Biochemist: The target is a Tae4 family amidase, a type VI secretion effector from the Vibrio harveyi group: MTIQLSTLIANYPTQSKEQLFSELKGEWPSLINEDNYNNTCAIRLSIALLKSGIKIPAQYREAISGENDNLIIKVKTMSDFLTDTLGAPFWGMSKQPGQTLDLATTVPGPGILAYHVKWKNATGHFDLWDGQRFIGTGNSEHVKEGYELTLWQLN

The starting design is an 86-residue minibinder: MESEVDAYLKRFEELMLKPGLSEEEKEELEEALYNASQALQQRNQRYSQFFFALRAIWRRARRGGESKEEFLRRYREAYERFEAQQ

Computed backbone of the complex, before any changes:
Amino acid sequence: MTIQLSTLIANYPTQSKEQLFSELKGEWPSLINEDNYNNTCAIRLSIALLKSGIKIPAQYREAISGENDNLIIKVKTMSDFLTDTLGAPFWGMSKQPGQTLDLATTVPGPGILAYHVKWKNATGHFDLWDGQRFIGTGNSEHVKEGYELTLWQLN
Amino acid sequence: MESEVDAYLKRFEELMLKPGLSEEEKEELEEALYNASQALQQRNQRYSQFFFALRAIWRRARRGGESKEEFLRRYREAYERFEAQQ
């Protein structure tokens, strides 16, 4: 199965959390302040994947949009799904928290880029990387605090 | 040095495919893969990246819910990418 990065980017939701949850309707607007929904990166990537023709099987389901669209909420669950669908990450590196990186020269190409942190309420962030910048809410300051980068390279 | 790293790779392959590992042994293998990847990060990026991929595959396997065939497919894909590099 081949995924085009341009298709993922076109389908990736970049609106605010409030607008996104409103557009999902149902119970979603009531979840805006729930701790389990603070990190929206897996939700946004799930939507991009679904709109790009990649279905999320029920075994990974952590939330539902509409009647039949399974969404992933947890970074760990998204990592499992991407490994199952795209194979092992093509590239990655370990780093010391606090180490500054120039991501444009460090990351070997575009794709799905994740960084992992040891925070009380979050373990990481998944985003799209176009070779120059994050498409979503990825943040170079949070990358600096992270201990690991992971890339599923796409063209 | 290449033959030494190849020997470690063969050992990791044997352990990843071995049935009946305890949870302690599974954790030890995950740590060994991480340490190998990190130790090689500045010395041999090709092997470092391969051990990084193997660790990700192993972490996924430890979470459960995959068939042996799915595990072997991920391993084969990672190995093919490793062989294609350089």

Where does it sit?

Structural biologist: Across the target's helical Asp80 and Asp84, the loop at Ala88 and Pro89, and strands bearing Phe90 to Ser94 and Glu148. Every structure and outcome here is computed, with no binding measurements involved.

Biochemist: Round one is R81Q. Binder Arg81, in helix 4, lies against target Phe90.

Structural biologist: Predicted affinity is essentially unchanged, so the starting design stays. Glutamine also reaches Phe90, suggesting that this contact needs no charge.

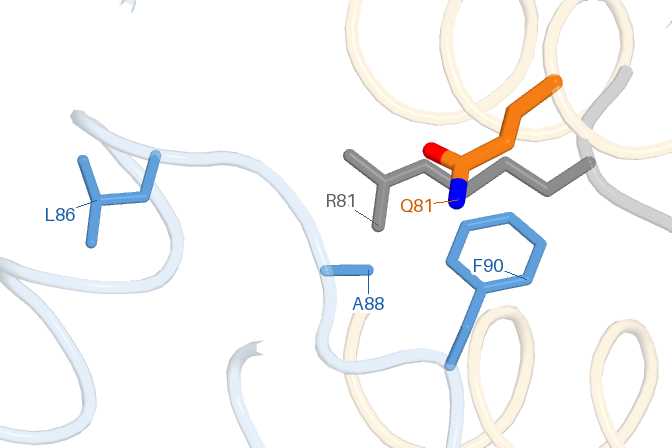
R81Q near target Ala88 and Phe90, with the old side chain gray, the new one orange and target residues blue. Throughout, dashed lines are the polar contacts of just the one model drawn; the text follows the consensus of the predictions, so the two can differ.

Biochemist: What about Q38N+F52N+R60S+R63D? Gln38 grazes target Ser94, Phe52 covers target Trp91, Gly92 and Glu148, and the arginines pair with target Asp84 and Asp80.

Structural biologist: That is predicted to weaken binding greatly, leaving no reliable placement. Losing a ring and two salt bridges while putting aspartate near an acid could all contribute.

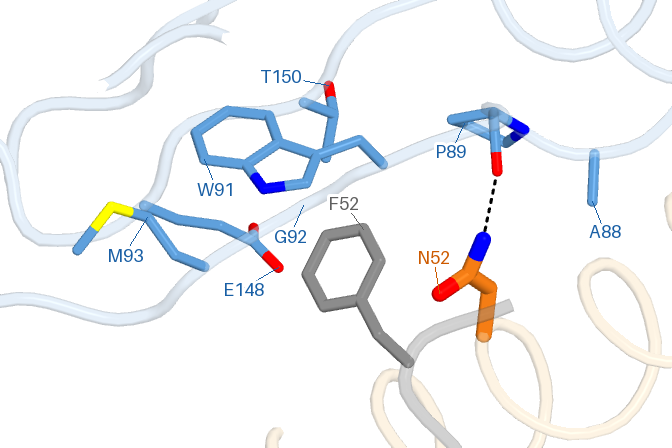
F52N with target Trp91, Gly92, Met93 and Glu148.

Biochemist: And K26Q? Lys26, in helix 2, has no lasting target contact.

Structural biologist: It is expected to enhance affinity and becomes the current lead. Gln26 makes no steady contact either, so any effect is presumably indirect. Binder Tyr34 gains contact with target Met93 and a hydrogen bond to the Ser94 backbone, while some other contacts go.

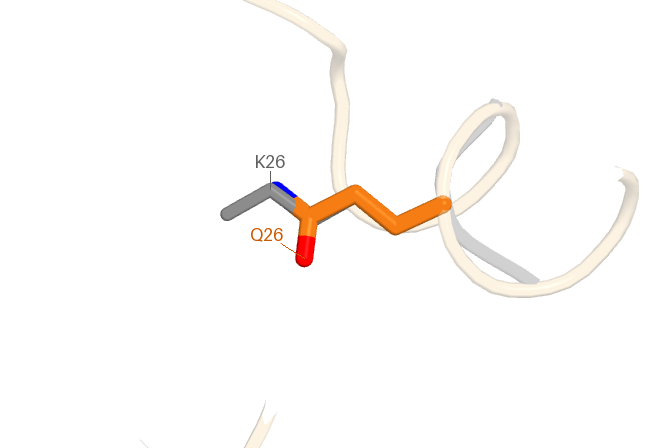
K26Q, with the old binder laid onto the new pose and no target residue close enough to draw.

Biochemist: Y34L replaces that tyrosine, which touches target Met93 and Ser94.

Structural biologist: The change is predicted to weaken binding and is dropped. Leucine only brushes Ser94, probably lacking the reach and hydrogen-bonding group this pose uses.

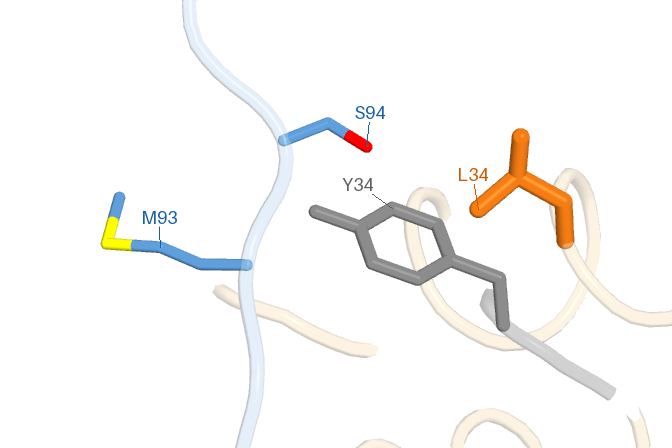
Y34L beside target Met93 and Ser94.

Biochemist: Next is A36I+A78L. Ala36 has no steady target contact; Ala78, in helix 4, meets target Phe90.

Structural biologist: Together they are expected to enhance affinity greatly, and both join the current lead. Ile36 stays off the target and Leu78 just skims its Ala88, but the pose shifts. Binder Phe52 gains target Met93, and binder Gln49 gains Trp91 and a hydrogen bond to the Gly92 backbone, while Tyr34 loses its hydrogen bond. The larger side chains may reseat the helices, though neither mutation is isolated.

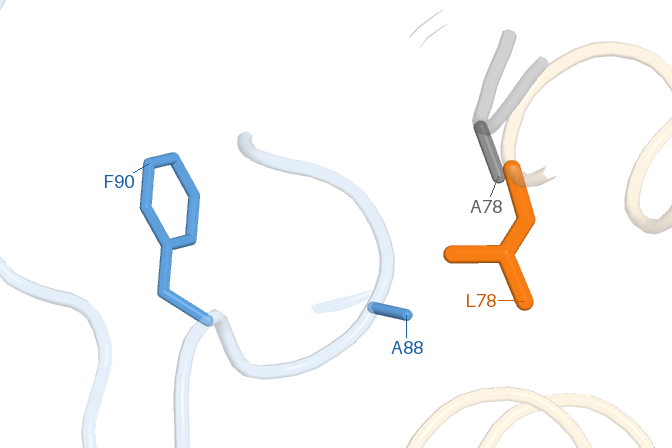
A78L near target Ala88 and Phe90.

Biochemist: Then A53G+R55K+I57L+R74A? Ala53 and Ile57 lie by the target's Ala88 loop; Arg55 and Arg74 form salt bridges with target Glu148 and Asp84.

Structural biologist: Binding is predicted to weaken sharply, with no dependable pose. Alanine cannot keep a salt bridge and glycine may loosen helix 3, but the causes cannot be separated.

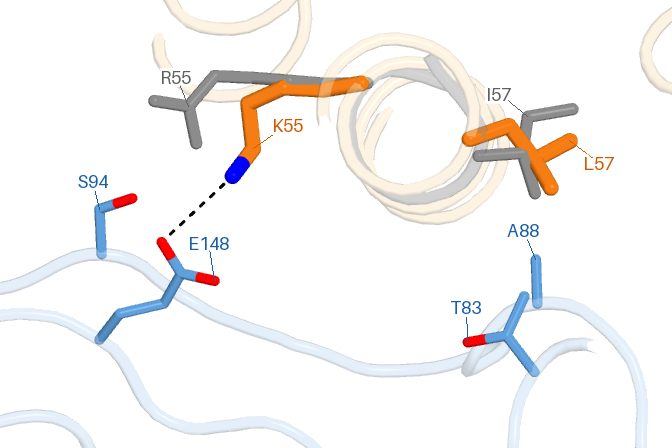
R55K and I57L with target Thr83, Ala88, Ser94 and Glu148.

Biochemist: What does F52T do alone? Phe52, in helix 3, now covers target Gly92, Met93, Glu148 and Thr150.

Structural biologist: It is expected to reduce affinity substantially. Threonine hydrogen-bonds to the target's Ser94 backbone but loses Thr150, and binder Gln49 loses its bond to Gly92. A broad ring probably covers these strands better, especially where glycine leaves room.

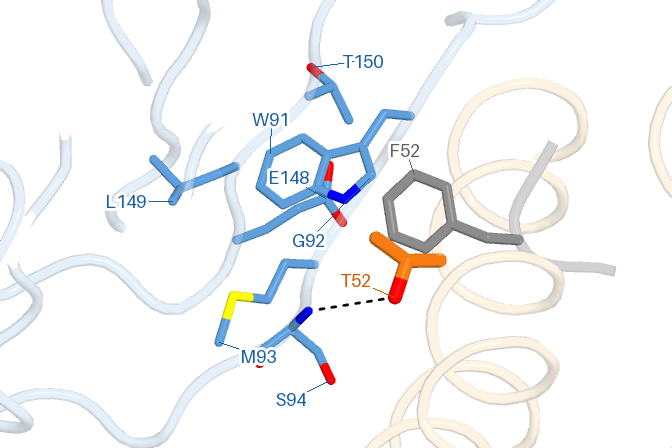
F52T against target Gly92, Met93, Ser94, Glu148 and Thr150.

Biochemist: And F52V+R74Q+L78V+R81Q? Besides that ring, it changes Arg74, paired with target Asp84; Leu78, grazing target Ala88; and Arg81, now hydrogen-bonded to the target backbone at Ala88 and Pro89.

Structural biologist: The set is predicted to weaken binding severely. Val52 misses Thr150, Val78 still grazes Ala88, and neither glutamine holds a contact. R81Q looked harmless before, but Arg81 has a different role in this pose, so that tolerance may not carry over.

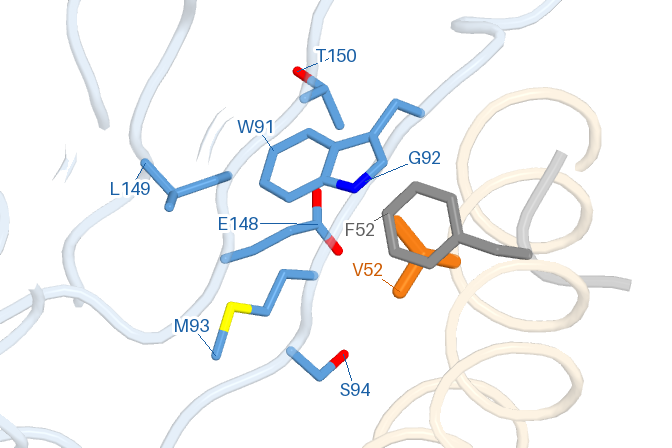
F52V against target Gly92, Met93, Ser94 and Glu148.

Biochemist: How about R59L? Arg59, in helix 3, makes a salt bridge with target Glu148.

Structural biologist: This single mutation is expected to reduce affinity greatly. Leucine finds no steady partner, and binder Arg81 loses part of its hold on the target loop. Glu148 apparently needs this positive charge even with binder Arg55 present.

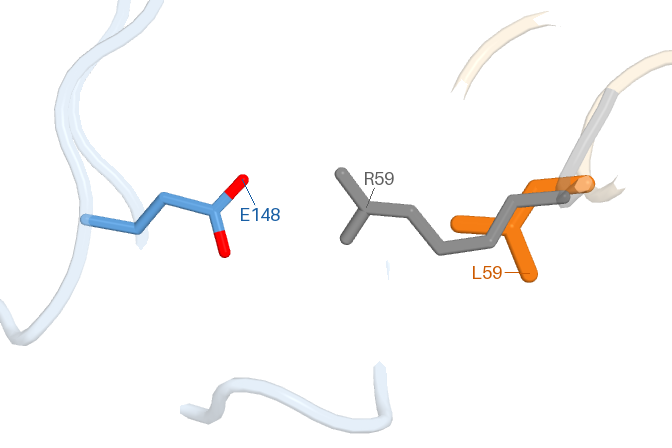
R59L near target Glu148.

Biochemist: Next, F52Y+R55K+I57L+R81P. Phe52 covers the target's strands, Arg55 pairs with its Glu148, and Ile57 and Arg81 contact its Ala88.

Structural biologist: Much weaker binding is predicted, and the pose becomes uncertain. Proline cannot replace arginine's hydrogen bonds and may distort helix 4. With so much changed, tyrosine itself cannot be judged.

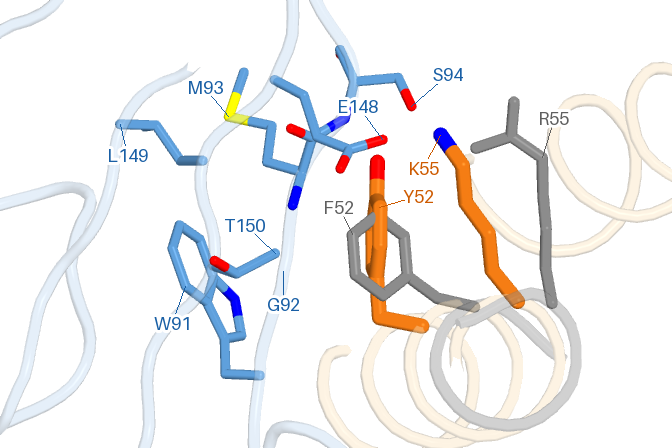
F52Y and R55K, laid onto the earlier design's pose, near target Gly92, Met93 and Glu148.

Biochemist: What of R55K+R74I, at the salt bridges to target Glu148 and Asp84?

Structural biologist: The pair is expected to reduce affinity steeply, again without a trustworthy pose. Isoleucine removes a charge, while lysine keeps one with shorter reach and fewer hydrogen-bond donors. Either could matter.

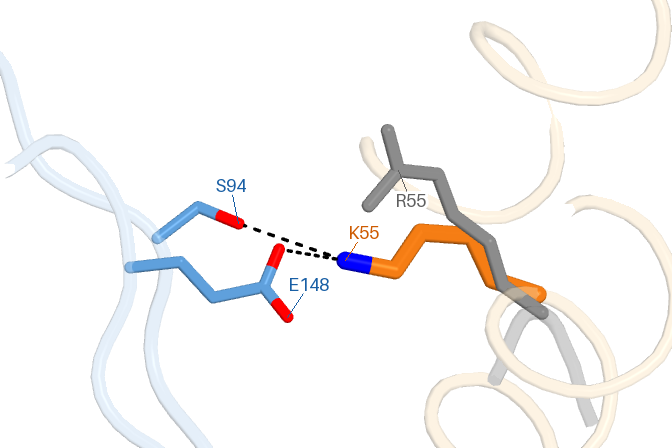
R55K near target Ser94 and Glu148.

Biochemist: Now Y34H+Q45P+Y47W+Y79R. Tyr34 rests on target Ser94, Gln45 skims target Trp91, and the other two have no steady target contact.

Structural biologist: Affinity is expected to stay about level, so the current lead stands. His34 brushes Ser94, and the rest make no lasting contact. These positions seem peripheral, with Tyr34 perhaps mattering less since the pose shifted.

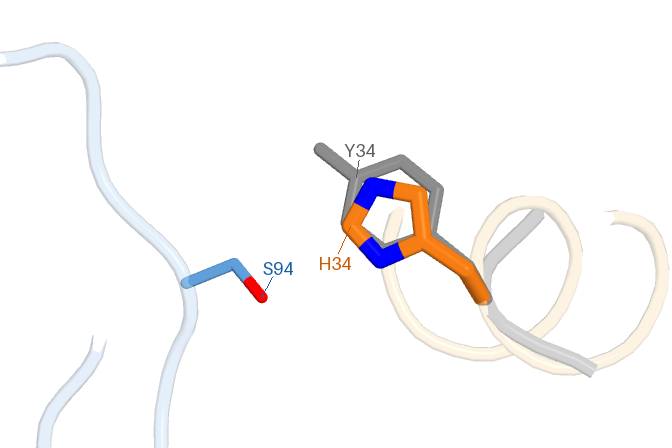
Y34H beside target Ser94.

Biochemist: And R81F alone? Arg81 hydrogen-bonds to the backbone of target Ala88 and Pro89.

Structural biologist: It is predicted to weaken binding considerably. The ring meets target Phe90 but cannot make those hydrogen bonds, and binder Arg60 loses its salt bridge to target Asp80. In this pose, holding the loop's backbone seems worth more than an aromatic contact.

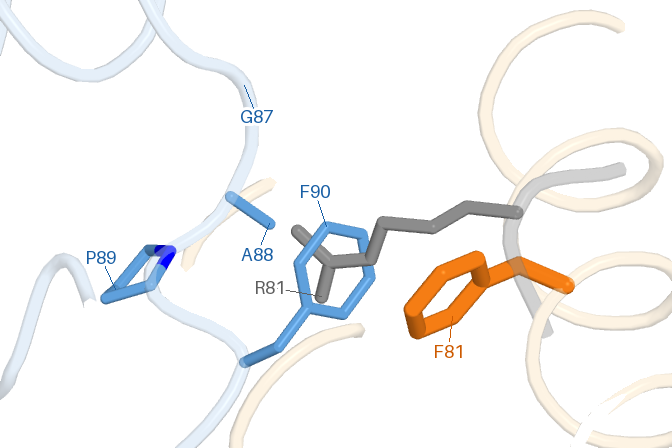
R81F near target Ala88, Pro89 and Phe90.

Biochemist: Then Q45S+F52N? Gln45 lightly touches target Trp91, and Phe52 spans the target's strands.

Structural biologist: The pair is expected to reduce affinity drastically, and no convincing pose emerges. Losing the ring is the likelier cause, since threonine there also fares poorly and position 45 tolerates proline in another combination.

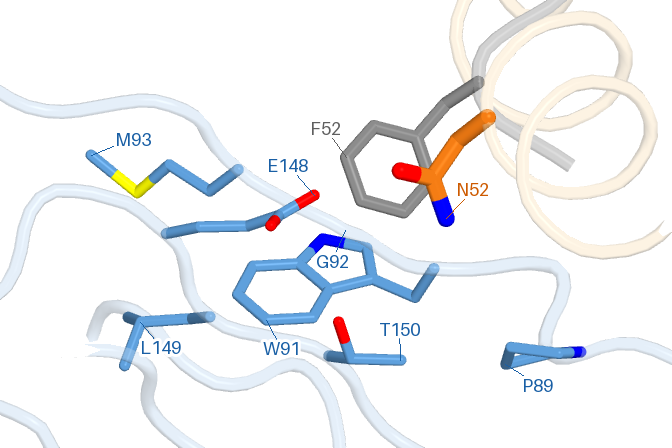
F52N near target Gly92, Met93, Glu148 and Thr150.

Biochemist: What about R55Q+R63Y+R74N+R81K? These arginines engage target Glu148, Asp80, Asp84 and the loop backbone, respectively.

Structural biologist: They are predicted to weaken binding heavily, leaving the placement unresolved. Stripping positive charges that face the target's acids is a plausible reason, though no single mutation can be blamed.

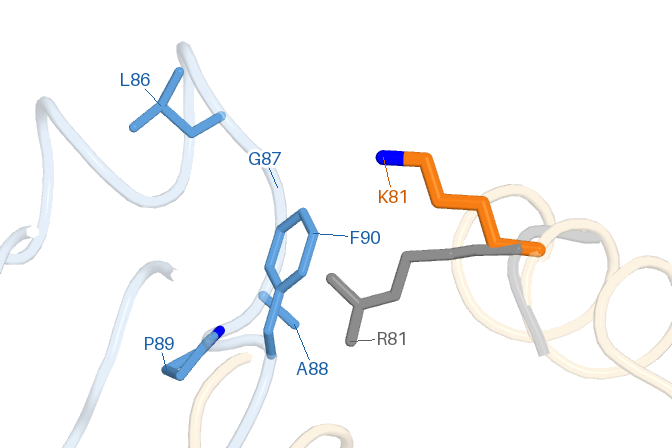
R81K, laid onto the earlier design's pose, near target Ala88, Pro89 and Phe90.

Biochemist: And V5I+L17F+Q38V+A56V? Val5 and Leu17 have no steady target contact, Gln38 grazes target Ser94, and Ala56, in helix 3, sits against target Pro89.

Structural biologist: This combination is expected to enhance affinity and becomes the current lead. Ile5 and Phe17 remain off the target, Val38 grazes Ser94, and Val56 keeps Pro89. Valine may fit the proline ring more snugly, or the binder's own packing may improve; the unchanged contacts don't settle it.

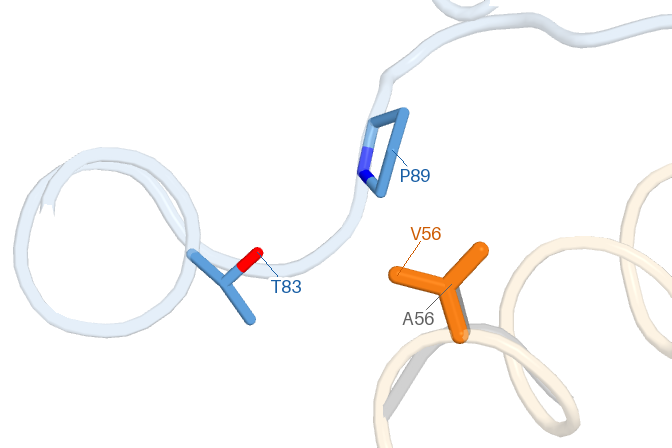
A56V near target Thr83 and Pro89.

Biochemist: Which design is best overall?

Structural biologist: That one, carrying V5I+L17F+K26Q+A36I+Q38V+A56V+A78L. It has a confidently modelled interface and is predicted to bind far more strongly than the start: MESEIDAYLKRFEELMFKPGLSEEEQEELEEALYNISVALQQRNQRYSQFFFALRVIWRRARRGGESKEEFLRRYRELYERFEAQQ

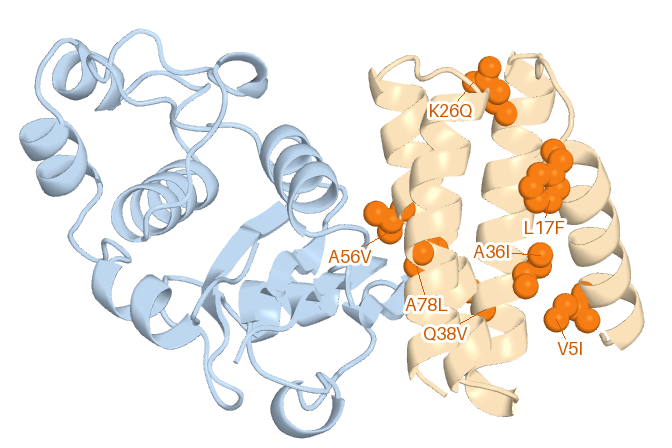
The whole final complex, with the target pale blue, the binder pale orange and side chains that differ from the start as orange spheres.

Biochemist: So what does this target want from a binder?

Structural biologist: The predictions favor a hydrophobic center flanked by arginines. Binder Phe52 supplies a broad ring over target Gly92, Met93 and Thr150, with Gln49 hydrogen-bonding to the strand backbone. Aliphatic Val56 and Ile57 meet target Pro89 and Ala88, and binder Arg81 donates hydrogen bonds to that loop. Binder Arg55 and Arg59 pair with target Glu148, while Arg60, Arg63 and Arg74 address target Asp80 and Asp84.

The clearest evidence concerns binder positions 52, 59 and 81, each probed alone; the other arginines change only in groups. The predictions argue against shrinking Phe52, neutralizing the salt bridges or trading Arg81's hydrogen bonds for a ring. They favor keeping that framework and exploring around it, including modestly larger hydrophobic side chains with little direct target contact.